The target is a CASTOR ACT domain-containing protein from Flavobacteriales.

Target sequence: MNFQFYLFPKKYVFTKSIGFDKHSLLFFNESKYNTSIIEKSKALNLRIDYTFESRCIKLMTKTKLTDVGISSKITSILASNDIPCNVISGYENDYFFVPVNDGLKAFQILNSLS

Starting binder sequence: SLKFNKDQTPKELKELAQKAIVLAFQALDNGASDEAKAEAEALLKEAEEAIKEVIKKNKDDDDFDAEAFEQKLEQFKEVVKELQQ

Modelled complex:
């Protein structure tokens, strides 16, 4: 299978929130707070505290939630290059969040798999 | 220097398109001058036209992965939008 990757041109941040924002890339309810992933520019404009400035890489190849080893292979490759990675599995696609300064390097490494 | 022409194979074009998009991201990430951003934009638009041509030339080939090239076009369009800001 050929892996196709998409690097989002925007930069993202992880935030803790108590309310839903429909413009969030991700909203995840965790009992005492919510984790949100939003564009860095939005966090700055709204003066929201944040962590983990990141780039998002989407695996365009559709994956089933029952597929085995796909994200593990990708995260292992990034880890062998000393790139931290946070994975979000969407309904059809996986998304990989890496430190902002590693985004282009990660994108190039992953595209060499094709 | 990256050159796009009509005689490139799909594999050659895929490699050139990847180099082009990496250069465009470098221009965006490094706060490049308006001139450098315009050069990156022009390169991506040239790559878009080459991708459209490869799709057209290979539309009847069952082994040709048109979806992969169409996804490249979508990425290029989004990056061009960012370069124009």

All structures here are computer models, and the effects on binding are predicted from their interfaces, not measured.

The first candidate combines Q26R and D29T in the binder's first helix, where Q26 rests against target L104 and D29 forms salt bridges with target K11 and R55. The calculation strongly disfavors the pair, and no reliable bound arrangement emerges. Removing a negative charge and adding a positive one near two basic target residues is a plausible cause, although the two effects cannot be separated.

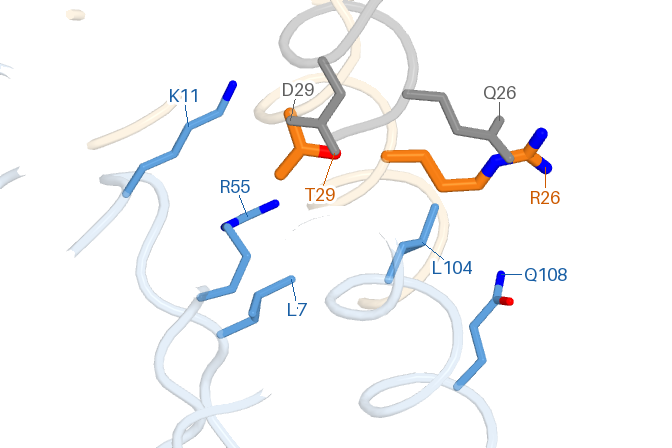
Q26R and D29T near target K11, R55 and L104, with old side chains in gray, new ones in orange and target residues in blue. In every panel, a dashed line is a polar contact in that particular model; the text follows the consensus of the predictions, so the two can differ.

D29E alone lengthens the acid that pairs with target K11 and R55. It is a poorer predicted binder than the parent sequence, which is still the starting design. The glutamate only grazes R55 and L104, and the salt bridges are gone, suggesting that the charge needs aspartate's shorter reach.

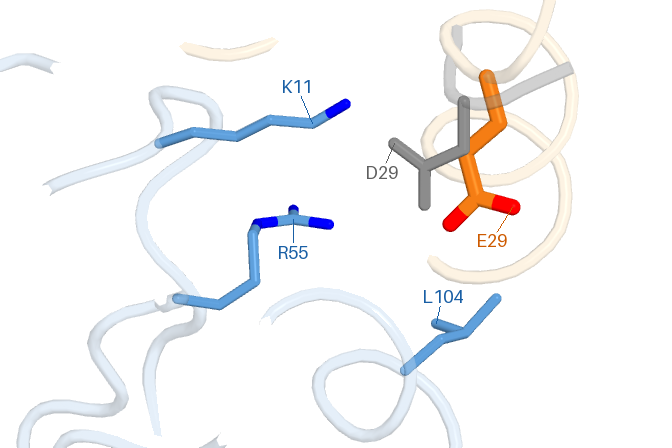
D29E with target K11, R55 and L104.

Q18P changes a first-helix glutamine that lies against F107 and N111 on a target helix. This candidate is inferior by the score. Proline keeps N111 but loses F107, and elsewhere binder K72 gains a hydrogen bond to target Q4 while binder E82 stops packing against target K10. Proline's short reach and tendency to distort helices may both contribute.

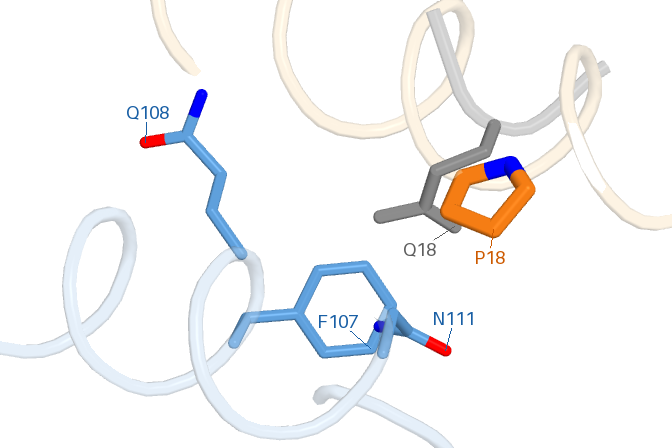
Q18P with target F107, Q108 and N111.

E82Y and Q85I alter the binder's C-terminal end. E82, in the third helix, lies against target P9 and K10 and forms a salt bridge with the lysine, which Q85 merely brushes. The score is essentially unchanged, and neither mutation is kept. Tyrosine preserves the packing, I85 finds no lasting partner, and binder E78 now hydrogen-bonds to target Y6 and packs against P9. These contacts may offset the missing salt bridge.

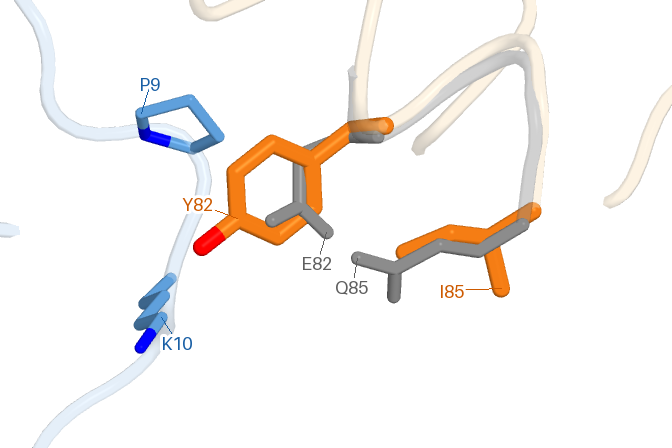
E82Y and Q85I with target P9 and K10.

F25L and D29Q together replace the first-helix ring that sits against target L7, P9 and L104 and the aspartate that pairs with K11 and R55. The result is a much poorer predicted binder, which the model cannot place with confidence. Shrinking a hydrophobic side chain while neutralizing a nearby charge may remove too much support from this helix.

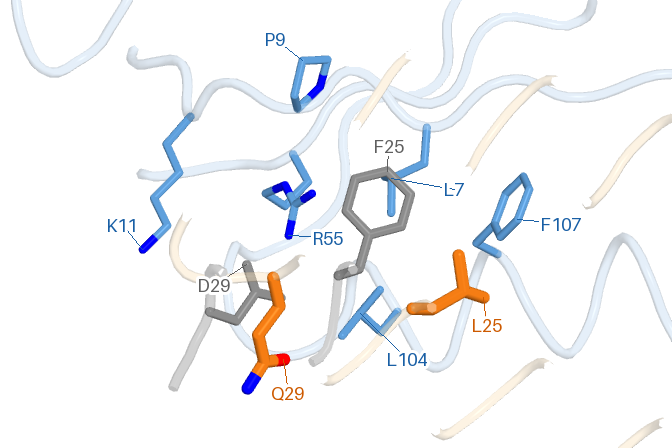
F25L and D29Q with target L7, P9, K11, R55 and L104.

In the third helix, Q75T shortens a side chain that meets target Y6, and E82A removes the acid lying against P9 and K10. The calculation disfavors this candidate. T75 contacts Q4 and Y6, while A82 only skims Y6 and P9. The binder also shifts: its K14 and Q18 form hydrogen bonds near the target's C-terminus, but its V22 and F25 leave target L104, and F25 leaves P9. The new polar contacts apparently do not repay the lost hydrophobic packing.

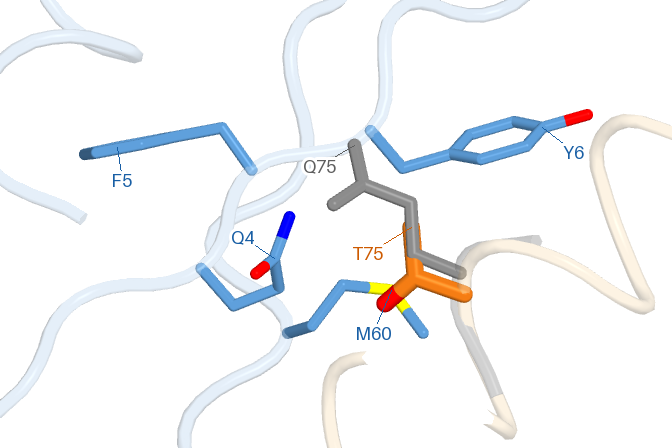
Q75T with target Q4, F5, Y6 and M60, the old binder laid onto the new pose.

E78D shortens a third-helix glutamate that makes only glancing contact with target Y6 and P9. By the score it is far superior, and it becomes the parent sequence. D78 both packs against Y6 and hydrogen-bonds to it. The shorter, less flexible side chain probably holds its carboxylate in a better position beside the tyrosine.

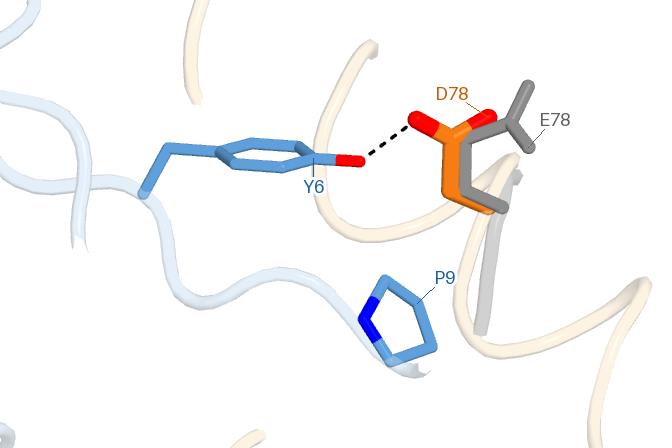
E78D with target Y6 and P9.

The next candidate pairs A68V with E82S. Binder A68, in the third helix, touches target Q4 and hydrogen-bonds to it through its backbone, while E82 retains its P9 packing and K10 salt bridge. The calculation is indifferent, so the parent sequence stays. V68 contacts Q4 without the hydrogen bond, and S82 hardly reaches P9. The K10 salt bridge again appears dispensable, perhaps because it is exposed to water.

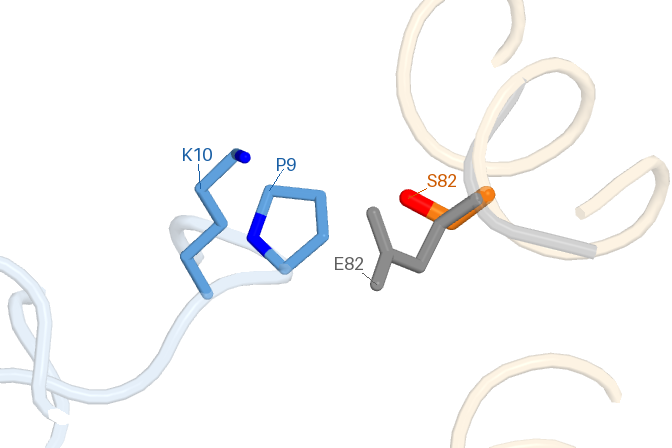
E82S with target P9 and K10.

D29M replaces the binder aspartate, now paired with target R55 alone, and E74D shortens a third-helix acid at the fringe of target Y6 and M60. This combination is markedly inferior by the score and yields no dependable model of the complex. Losing the R55 salt bridge would fit the earlier results at position 29, though E74D may share responsibility.

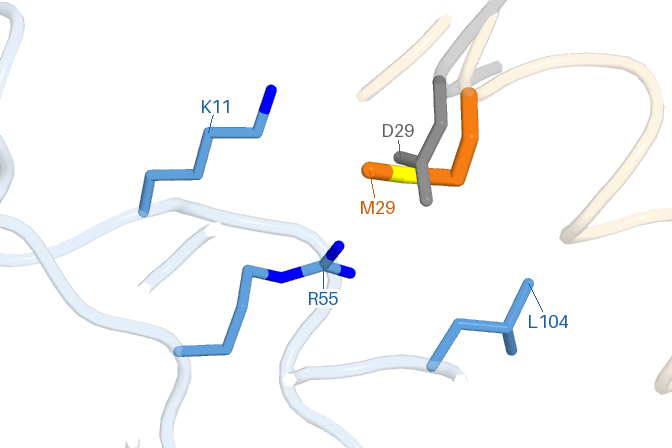
D29M with target K11, R55 and L104, the variant laid onto the earlier design's pose.

I21V trims a first-helix residue by now in only faint contact with target F107, and Q71W puts a large ring in place of a third-helix glutamine that rests on target M60. The candidate is a better predicted binder, and both mutations enter the parent sequence. V21 settles against F107, W71 spreads across Q4, M60 and T61, and binder F25 additionally reaches target F8 and R55. The indole's broad surface is an attractive explanation, but neither mutation is tested alone.

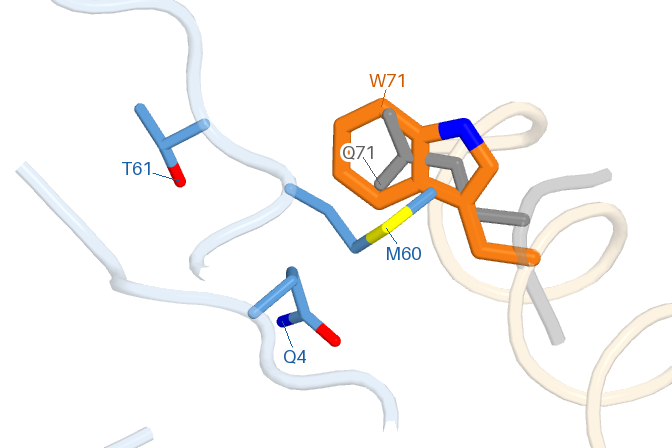
Q71W with target Q4, M60 and T61.

F25L is now tried by itself, replacing the binder ring that contacts target L7, F8, P9, R55 and L104. It is disfavored by the calculation. Leucine holds L7, P9 and L104 but misses F8 and R55, even as binder V22 gains target F107 and binder D29 recovers its salt bridge with K11. The site seems to need the width of an aromatic ring as well as hydrophobicity.

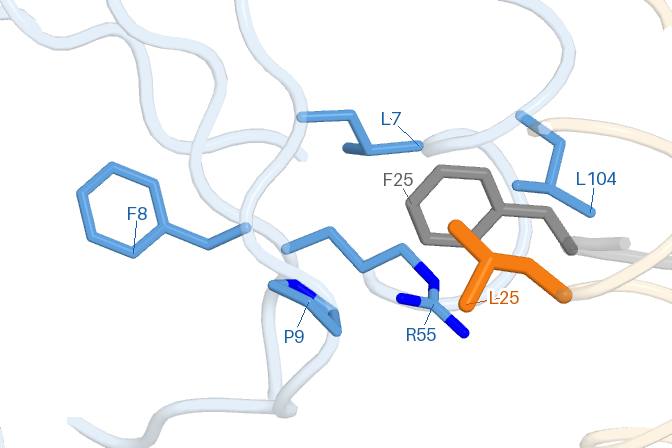
F25L with target L7, F8, P9, R55 and L104.

V21A further reduces the binder side chain that lies against target F107. Predicted binding is about level with that of the parent sequence, which is retained. Alanine has no persistent target contact, but binder Q75 now touches F107. Packing from position 21 thus appears optional, hinting that W71 matters more to the earlier gain.

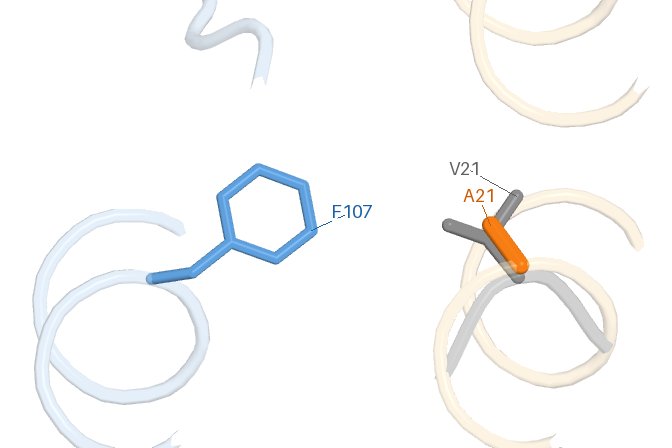
V21A with target F107.

A17L enlarges a residue in the binder's first helix that has no regular contact with the target. The score hardly moves, and the mutation is not adopted. Leucine also fails to engage the target, so its extra hydrophobic surface presumably has nothing to bury against.

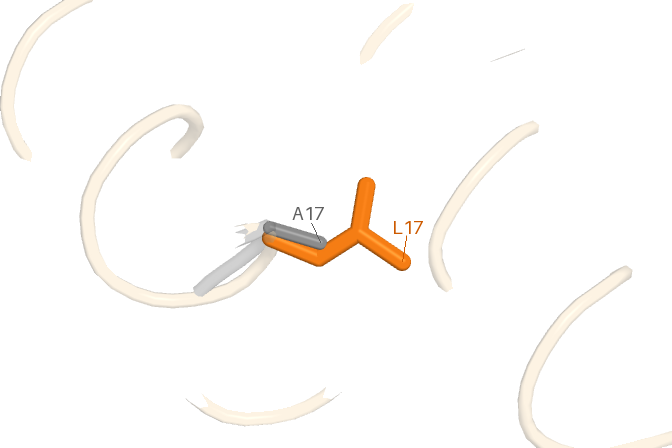
A17L, with no target residue close enough to be drawn.

V21T makes the binder's contact with target F107 more polar, while F25M puts a flexible chain in place of the ring spanning L7, F8, P9, R55 and L104. A far poorer predicted binder results. T21 scarcely meets F107, and methionine, like leucine, misses F8 and R55. Binder W71 also loses target Q4, which gains a hydrogen bond from binder K72. The missing ring probably contributes, and the threonine may add to the cost.

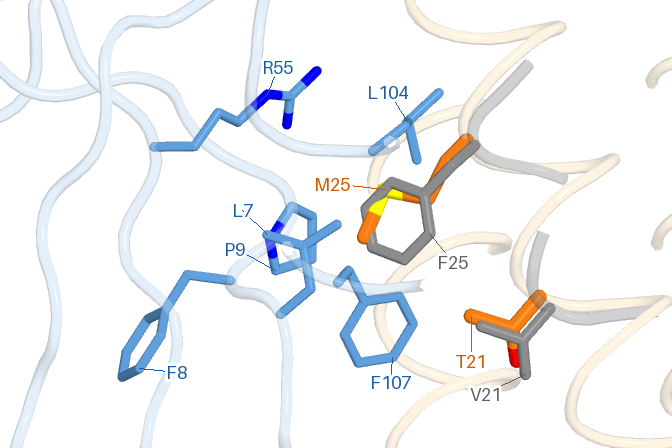
V21T and F25M with target L7, F8, P9, R55, L104 and F107.

Q75L and D78Y change third-helix residues facing a target strand. In the parent sequence, Q75 packs against Y6 and L7 and hydrogen-bonds to the L7 backbone, while D78 packs against and hydrogen-bonds to Y6. The calculation heavily disfavors the pair. L75 touches Y6 and P9, Y78 touches P9, and binder E82 no longer packs against K10. Both hydrogen bonds disappear, suggesting that nonpolar bulk cannot replace well-placed polar groups here.

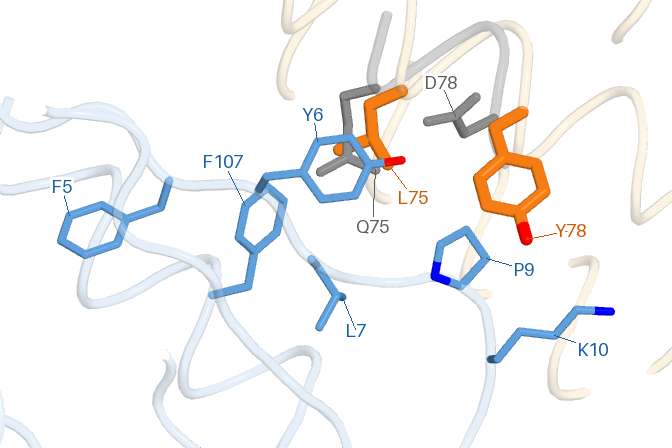
Q75L and D78Y with target Y6, L7, P9 and K10.

Q18L substitutes a hydrophobic residue for the binder glutamine against target F107 and N111. It scores much like the parent sequence and is not carried forward. Leucine keeps both contacts, and binder K72 gains a hydrogen bond to target Q4. Set beside the proline result, this suggests that reach and helix compatibility matter more here than the amide does.

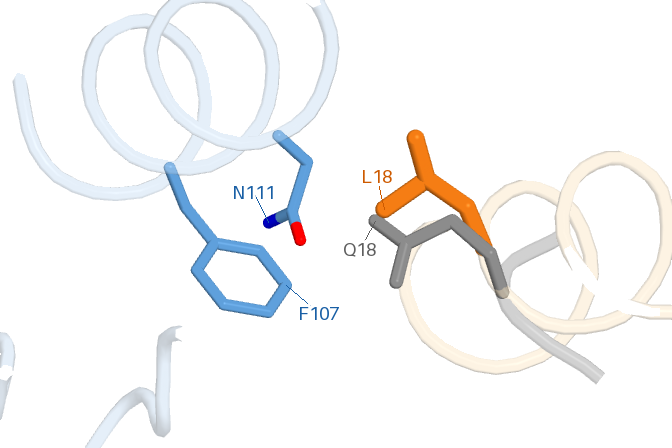
Q18L with target F107 and N111.

The best design overall carries I21V, Q71W and E78D. It is a far better predicted binder than the starting design, and its interface is modelled with confidence.

Final binder sequence: SLKFNKDQTPKELKELAQKAVVLAFQALDNGASDEAKAEAEALLKEAEEAIKEVIKKNKDDDDFDAEAFEWKLEQFKDVVKELQQ

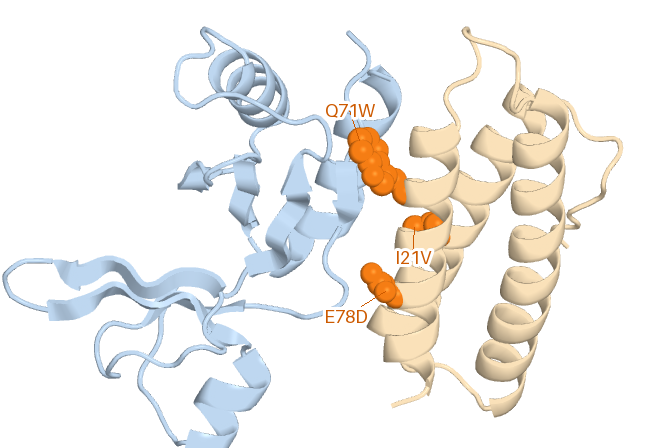
The final complex, with the target in pale blue, the binder in pale orange and the side chains that differ from the start as orange spheres.

For this target, the predictions favor a binder whose first helix offers an aromatic ring at position 25, covering target L7, F8, P9, R55 and L104, and a short acid at 29, paired with R55. Alongside them, binder V22 meets target L104 and Q108, and glutamine or leucine at 18 covers F107 and N111. From the third helix they favor aspartate at 78, hydrogen-bonded to target Y6, and, on evidence from paired mutations, glutamine at 75 for the L7 backbone and tryptophan at 71 over Q4, M60 and T61. Binder positions 17, 21, 68, 82 and 85 appear more tolerant.

The changes to avoid, by these predictions, are proline at 18, leucine or methionine at 25, a longer acid at 29 or 78, and probably any loss of the negative charge at 29 or of the hydrogen bonds from 75 and 78.